# Side-chain substitutions in a minibinder against a Psychrobacter lysozyme inhibitor domain protein

The starting design was a 93-residue minibinder, modelled with its second and third helices lying against the strands and loops of a C-type lysozyme inhibitor domain-containing protein from Psychrobacter.

Target sequence: MKKLMAAAPVVLLLAACATNAPMTSTDQTTIMSCQDNGQVMAAYSANGQVANLNVTLPKVGINNKKLTLNQAVSGSGARYTNTTDPKMSYDWHTKADYGVMSVKMANGQKYSVNCKV

Starting binder sequence: DELEKELREQLEVLFKIYSKGNPGGRVSQMDSLQVVKDLYKQNGIDDVSFKVMDEARKFVDSQGANDDDDYLPKADKEPFIKFAIKLFKKELQ

Modelled complex:
């Protein structure tokens, strides 16, 4: 006889029962130091489709800005974007303990910094 | 020289690891950072500086970056290995 009980709670029910919420943004916040005295604090939704960031980029006047970014197509790692603000668009690309935070300003200027844990 | 030969052998393995599953067997900017990190660590350097990260990303960007939509620039094996050897030798100076 197989041990059927492990299968039921593992994937489907435990996906629902991942309700102990170890994947909550508060519990899974990654803090990265960035060039130019920047910082990105990142928390990701359980399905990986959303990144909630707190971004500090002194060179472009951003201080503790809370952003919600949506997953975009990426060939490697995870990429998240927010282009809903006409004044500034955001791009967060991360893999393992590295990331790249990019902003594109309304005048077309781009600014990017490397970040690492 | 012997250092360059050793670095190339290490880079052949690392490139294969990090290009696995990528379209065309190339490495992205983020893959390049992982290759450089492991190359440095294998050679006794645990810290990859922001300057080195920037150089690696800039190299991959230069390799045919059509930055259309959501696709990232990628580098082919031989150009990347040559770049990485040069990058590492510069670190030793």

All structures were computed, and each change in binding reflects how a prediction rated that variant's interface, not a measurement.

On binder helix 2, M30 lay against target H93, T94, K95 and Y98, while L33 rested on target Y98 and Q34 on target K95. Binder D31 hydrogen-bonded to target S76 and formed a salt bridge with target K95. Binder K37 paired with target D97 and leaned on target Y98.

In the following binder loop, D47 formed a salt bridge with target K116, and V48 made a backbone hydrogen bond to the same residue. On binder helix 3, F50 covered target C34, Q35, N114, C115 and K116, M53 met target Y98 and N114, and R57 lay along target V100 and N114, hydrogen-bonding to the latter. Farther along the binder, loop residue D70 paired with target R79.

Each step made one substitution in the parent sequence, meaning the best design up to that point. Substitutions always refer to the binder.

## The helical face and the loop beside it

In step 1, Q34→L was predicted to impair binding. The helix 2 glutamine had rested against target K95, and with leucine there the binder could not be placed reliably. Leucine is similar in size but cannot hydrogen-bond through its side chain, so it may be a poorer neighbour for a charged lysine.

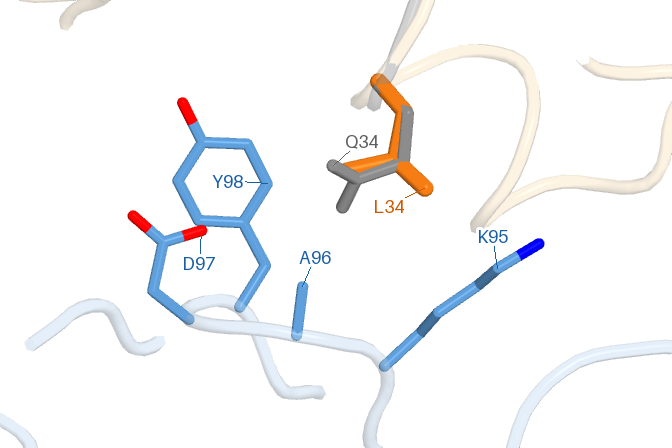
Q34→L overlaid on the parent's pose, with the old side chain in gray, the new one in orange, and target K95, A96, D97 and Y98 in blue. Only one of the repeated predictions is pictured each time, with dashes for its possible hydrogen bonds; the description keeps to bonds found in a majority of the models.

Step 2 introduced L72→K, which also impaired predicted binding. This loop leucine had only grazed target H93, and the variant gave no trustworthy arrangement of the complex. So light a contact explains little, although an added positive charge near target R79 could have been unfavorable.

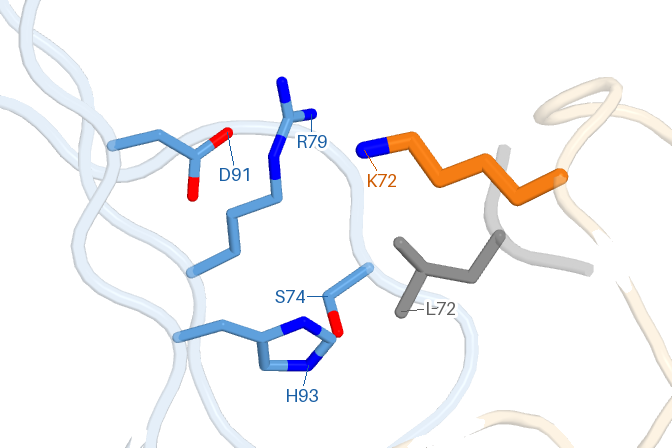
L72→K beside target S74, R79, D91 and H93.

With F50→E in step 3, binding was predicted to be severely impaired. The phenylalanine ring on helix 3 had spanned target C34, Q35 and N114 through K116, whereas the glutamate variant had no dependable placement. Glutamate offers much less nonpolar surface, and its charge is costly to remove from water. The nearby target K116 apparently did not compensate.

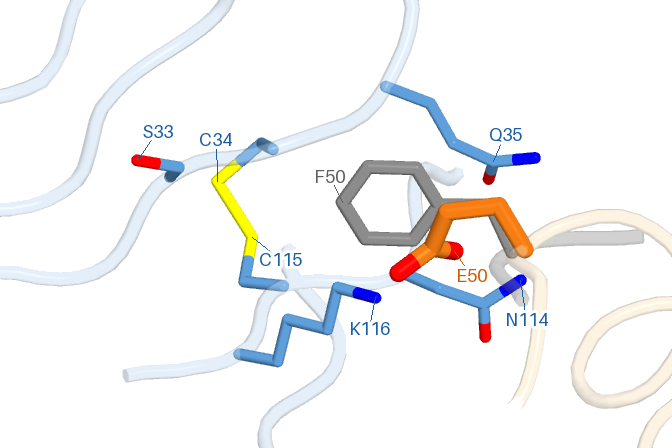
F50→E overlaid on the parent's pose, with target S33, C34, Q35, N114, C115 and K116.

Step 4, Q34→N, was predicted to impair binding. Asparagine kept the amide of the glutamine that had lain against target K95, but on a side chain one carbon shorter, and the binder's position became uncertain. Together with the leucine result, this suggested that both reach and polar character mattered here.

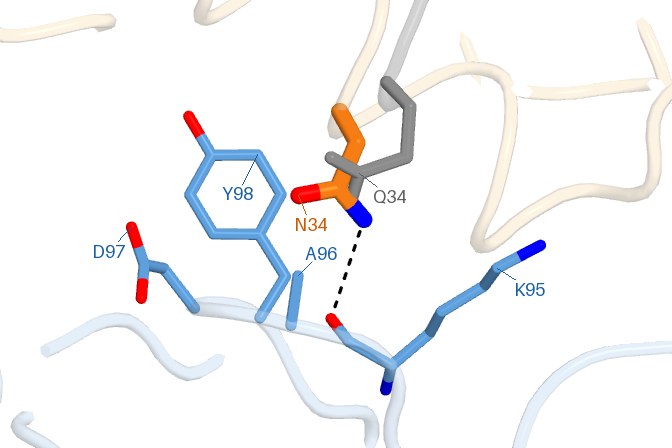
Q34→N near target K95, A96, D97 and Y98.

The substitution F50→L in step 5 impaired predicted binding, though less than glutamate had. No reliable model showed how leucine would sit on the patch around target C34 and C115. Staying nonpolar probably limited the damage, but a smaller, branched side chain seemed unable to replace the broad face of a ring.

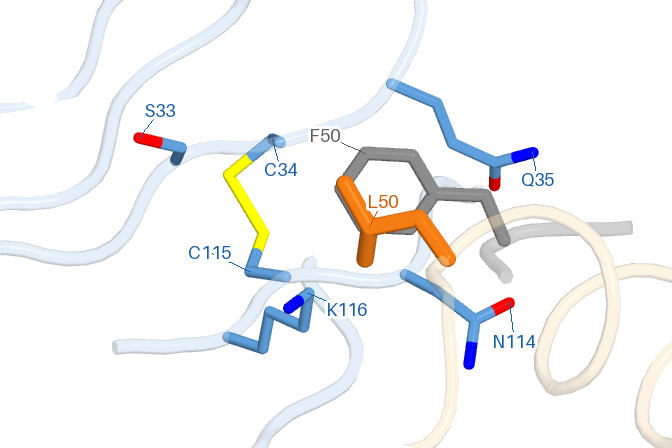
F50→L with target S33, C34, Q35, N114, C115 and K116.

In step 6, D31→H was predicted to impair binding greatly. The aspartate had linked target S76 and K95 through a hydrogen bond and a salt bridge, and the histidine variant found no convincing fit. Histidine is bulkier and mostly neutral, so it likely gave up the charge pairing while crowding the target loop around S76.

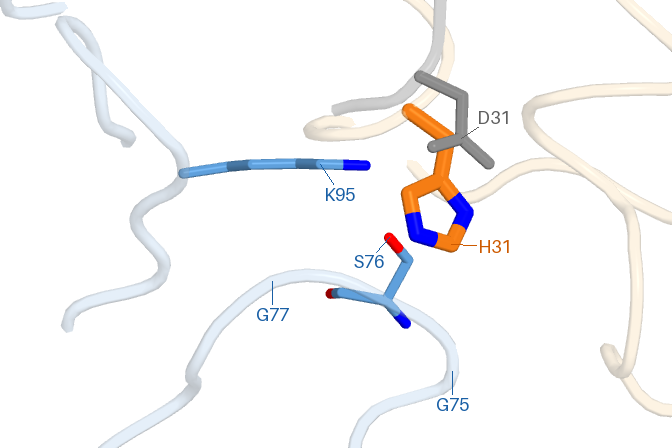
D31→H facing target G75, S76, G77 and K95.

Step 7 made F50→R, and predicted binding was again severely impaired. The ring's contacts across the target strands gave way to a complex too uncertain to interpret. Arginine would bring a positive charge close to target K116, but since glutamate had also fared very badly, the simpler inference was that this patch disfavored charge of either sign.

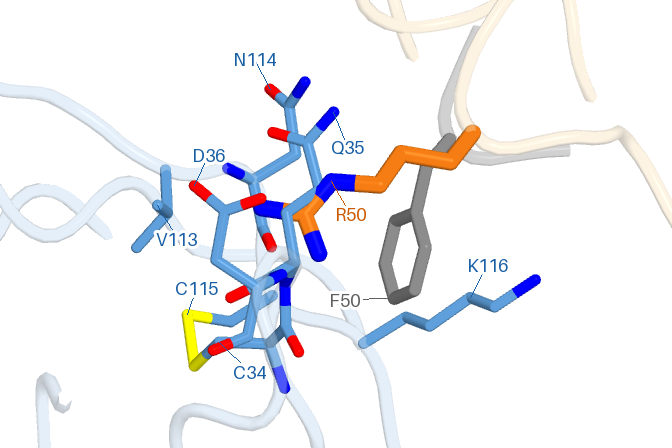
F50→R overlaid on the parent's pose, with target C34 through D36 and V113 through K116.

For L33→A in step 8, the prediction was a large impairment of binding. Leucine had leaned on target Y98, and the alanine variant could not be positioned with confidence. A methyl group probably fell short of the tyrosine, removing nonpolar contact from the middle of the helix 2 face.

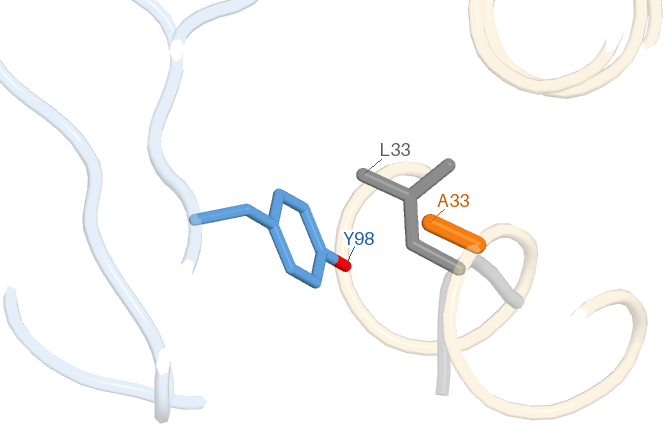
L33→A opposite target Y98.

Step 9, D54→Y, was predicted to impair binding sharply. The helix 3 aspartate had made only glancing contact with target Q35 and N114, and no dependable complex emerged with tyrosine. The old contacts did not account for so large an effect, though the ring may have been too bulky for this polar spot.

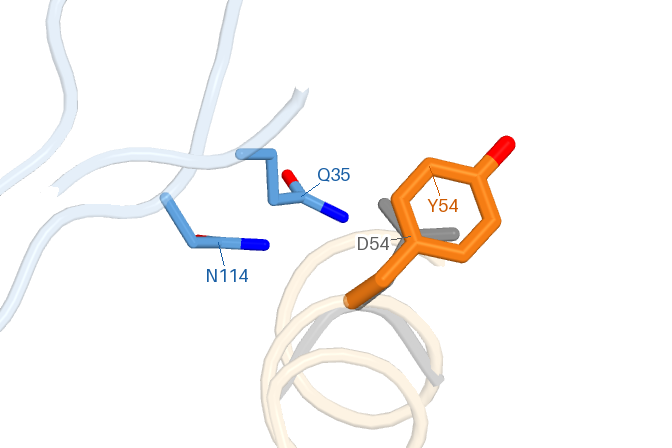
D54→Y next to target Q35 and N114.

In step 10, D69→E left predicted binding essentially unchanged. The loop aspartate had no persistent contact with the target, and the longer glutamate just reached target V73. Keeping the charge and adding a marginal touch appeared to count for little. The starting design remained the parent sequence.

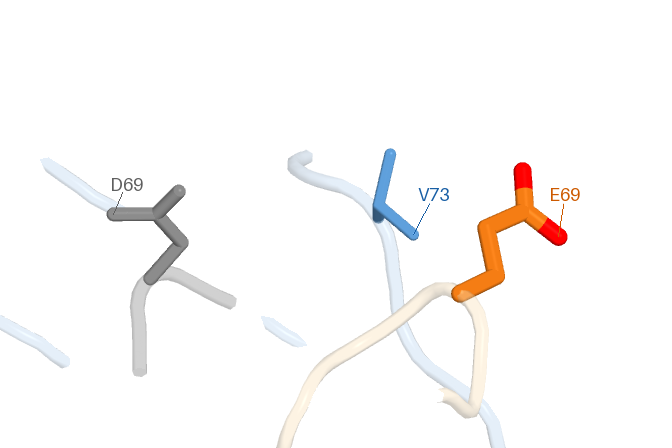
D69→E near target V73, with the parent binder overlaid on the variant's pose.

## Around target Y98, K95 and H93

Step 11 made L33→F, which was predicted to improve binding greatly. Where leucine had met only target Y98, phenylalanine lay against both Y98 and V100 of the target. The larger ring plausibly filled out this nonpolar surface, consistent with the order of alanine, leucine and phenylalanine from worst to best.

Neighbouring contacts shifted as well. Binder M30 exchanged its contact with target Y98 for one with target V100, binder S28 gained a hydrogen bond to target S76, and binder F50 extended to target S33. Some of the benefit may have come from this adjusted seating. The F33 variant became the parent sequence.

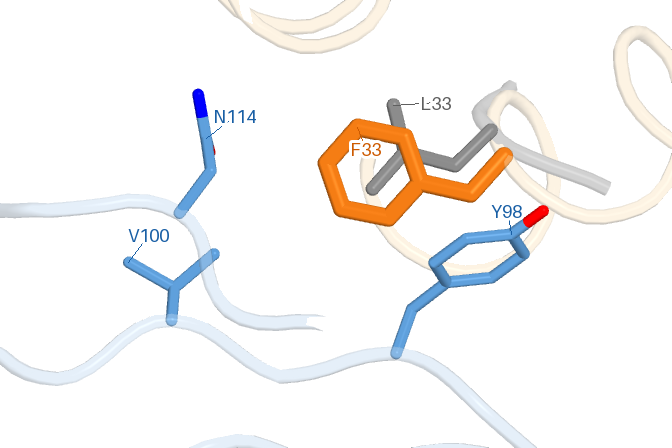
L33→F with target Y98, V100 and N114.

On that background, L72→A in step 12 impaired predicted binding. Leucine had brushed target R79 and H93, while alanine kept no lasting contact. As lysine had also been unfavorable, the leucine's nonpolar bulk may have been useful, either against the target or in shaping the binder's own loop.

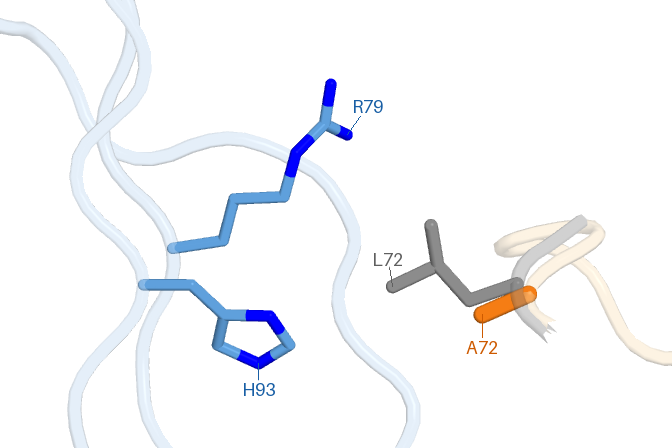
L72→A near target R79 and H93.

Binding was predicted to be heavily impaired by Q34→K in step 13. In this parent the glutamine lightly touched target K95, A96 and Y98, and the lysine variant had no credible placement. Repulsion from target K95 was a reasonable explanation for the size of the loss. None of the three replacements offered glutamine's combination of length and a neutral polar tip.

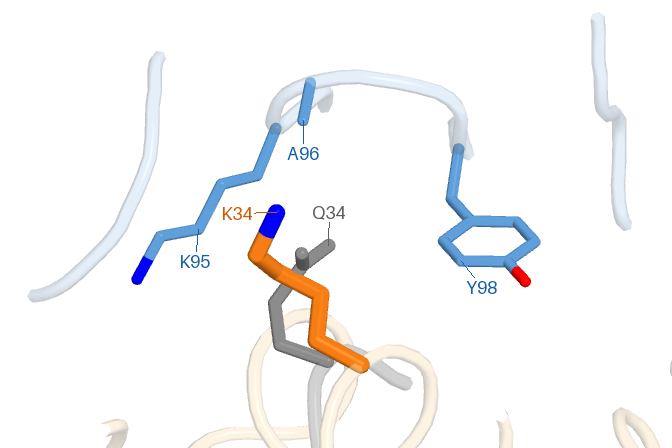
Q34→K alongside target K95, A96 and Y98.

## The target's N114 strand and G75 loop

In step 14, M53→S was predicted to impair binding severely. Methionine had stretched from helix 3 across target Y98, N114 and K116. Serine instead hydrogen-bonded to target N114, including through a backbone interaction. Binder R57 gained close contact with target N114, and binder F50 lost its contact with target S33. The new hydrogen bonds, which must compete with water, apparently could not repay the loss of a long nonpolar side chain.

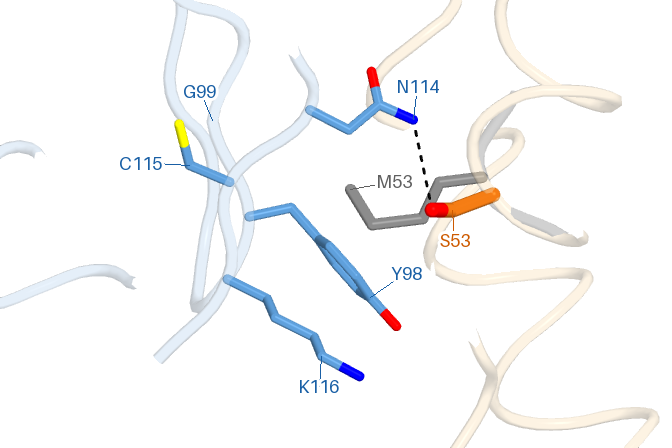
M53→S among target Y98, G99, N114, C115 and K116.

Step 15, L72→D, impaired predicted binding. In place of leucine's light contact with target R79 and H93, aspartate made a hydrogen bond to the backbone of target G75. Meanwhile, binder S28 lost its bond to target S76, and binder D70 no longer rested on target V73 and S74. The new bond seemed to come at the expense of the surrounding fit, and leucine had now outperformed a positive, a small and a negative replacement.

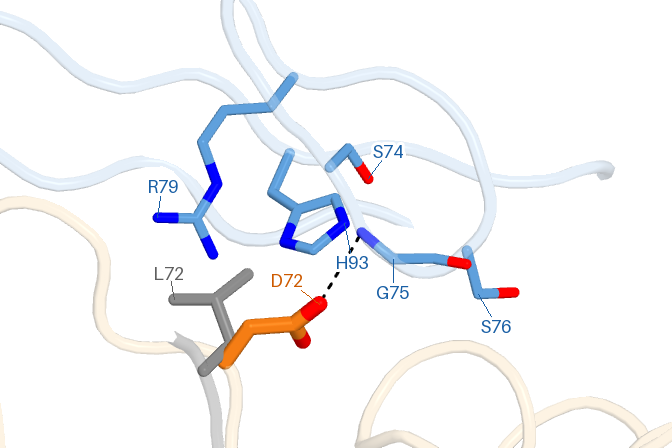
L72→D with target S74, G75, S76, R79 and H93.

The substitution F50→Y in step 16 made no appreciable difference to predicted binding. Tyrosine kept the ring against target C34, Q35, N114 and K116 and added hydrogen bonds to the backbone of target S33 and C34, but lost phenylalanine's packing against target S33 and C115. It was the only tolerated replacement among those tried here, pointing to the aromatic ring as the important feature. The parent sequence kept F50.

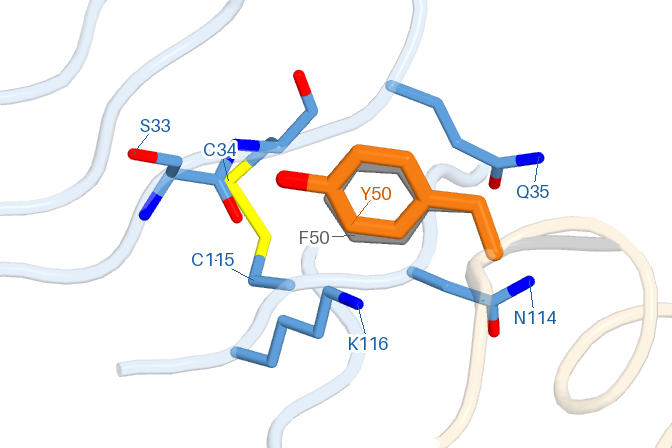
F50→Y over target S33, C34, Q35, N114, C115 and K116.

With D54→E in step 17, binding was predicted to be impaired. Both side chains only skimmed target Q35 and N114, so the contacts did not explain the difference. Given the larger loss with tyrosine, the position may have had room only for a short side chain.

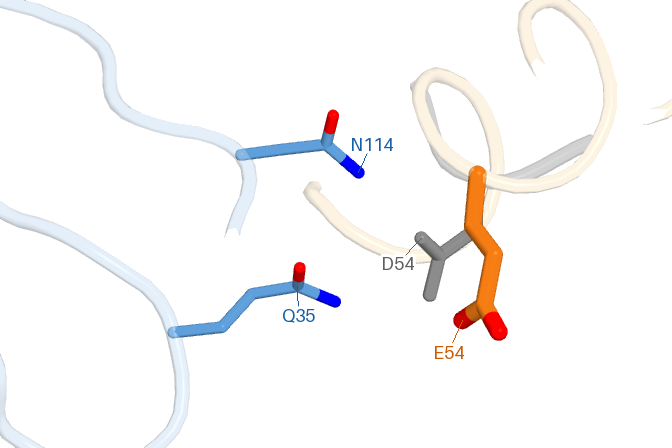
D54→E beside target Q35 and N114.

## The start of binder helix 2

Step 18 introduced Q29→V and was predicted to improve binding. Neither glutamine nor valine made sustained contact with the target, so no direct interaction accounted for the gain. An effect on the local shape of helix 2, next to binder M30 and D31, was possible but not demonstrated. V29 joined F33 in the parent sequence.

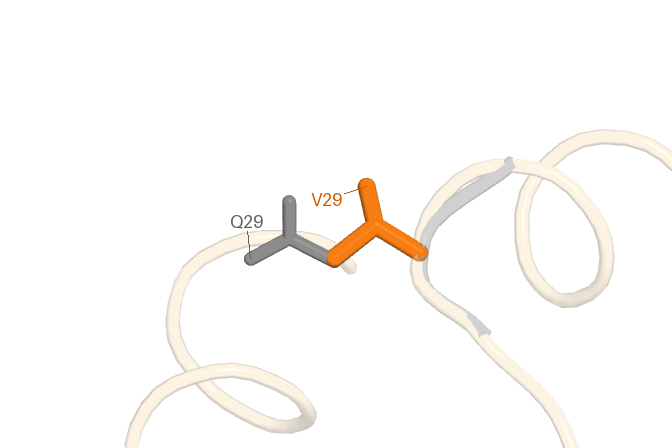
Q29→V on the binder, with no target residue close enough to be drawn.

In step 19, M30→V improved predicted binding. Valine retained methionine's contacts with target H93, T94 and K95 but no longer reached target V100. Binder R57 gained close contact with target N114, and binder L72 settled against target R79. With binder F33 already covering target V100, a compact side chain may have let the binder seat more snugly, although it was never tried without F33. V30 was carried forward.

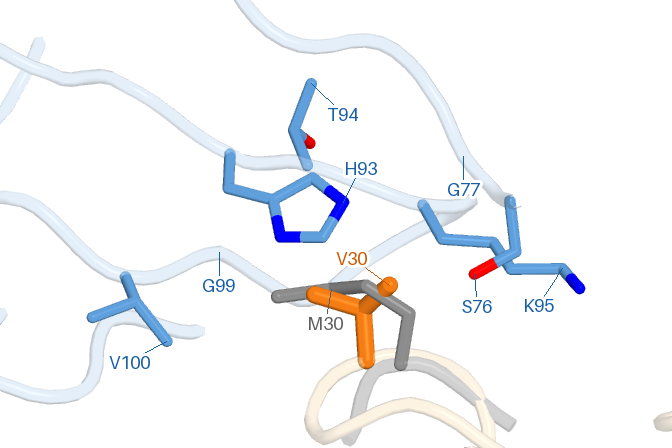
M30→V with target S76, G77, H93, T94, K95, G99 and V100.

## The whole interface

The best design combined Q29→V/M30→V/L33→F. Its interface was modelled with confidence, and its predicted binding was greatly improved over the start.

Final binder sequence: DELEKELREQLEVLFKIYSKGNPGGRVSVVDSFQVVKDLYKQNGIDDVSFKVMDEARKFVDSQGANDDDDYLPKADKEPFIKFAIKLFKKELQ

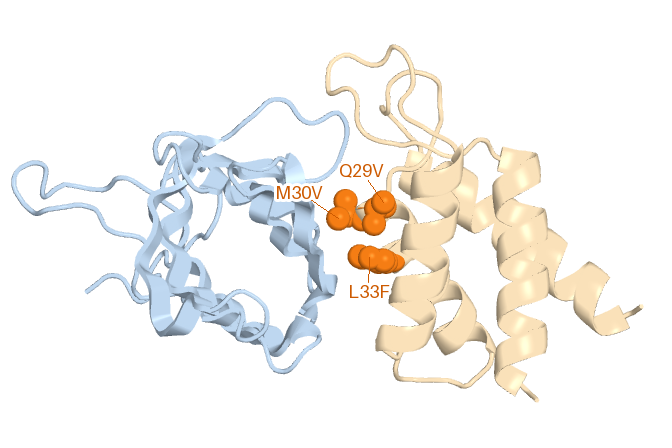
The whole final complex, with the target in pale blue, the binder in pale orange, and the side chains changed by Q29→V/M30→V/L33→F as orange spheres.

The predictions favored a binder that covered the target's strands with well-fitted nonpolar side chains. That meant phenylalanine at binder position 33 over target Y98 and V100, phenylalanine or tyrosine at 50 over the patch around target C34 and N114, and a long methionine at 53 between target Y98 and K116. Larger was not always better, since valine was preferred to methionine at binder position 30, against target H93 through K95. Valine was also favored at 29, for reasons the contacts did not reveal.

Around this core, the predictions favored polar residues of particular length and charge. Binder D31 paired with target S76 and K95, and in the final model binder Q34 hydrogen-bonded to the backbone of target K95, while the short binder D54 bonded to target Q35 and N114. Leucine remained the preferred residue at binder position 72, against target R79. The salt bridges from binder K37 to target D97 and from binder D47 to target K116 were present in both the starting and final models, but their importance was not tested.

The changes to avoid, according to the predictions, were shrinking binder positions 33 or 53, removing the ring or adding charge at 50, replacing the aspartate at 31 with histidine, enlarging 54, and giving up L72 or Q34, especially for a lysine facing target K95. New hydrogen bonds at binder positions 50, 53 and 72 brought no predicted gain where they came with a loss of existing packing.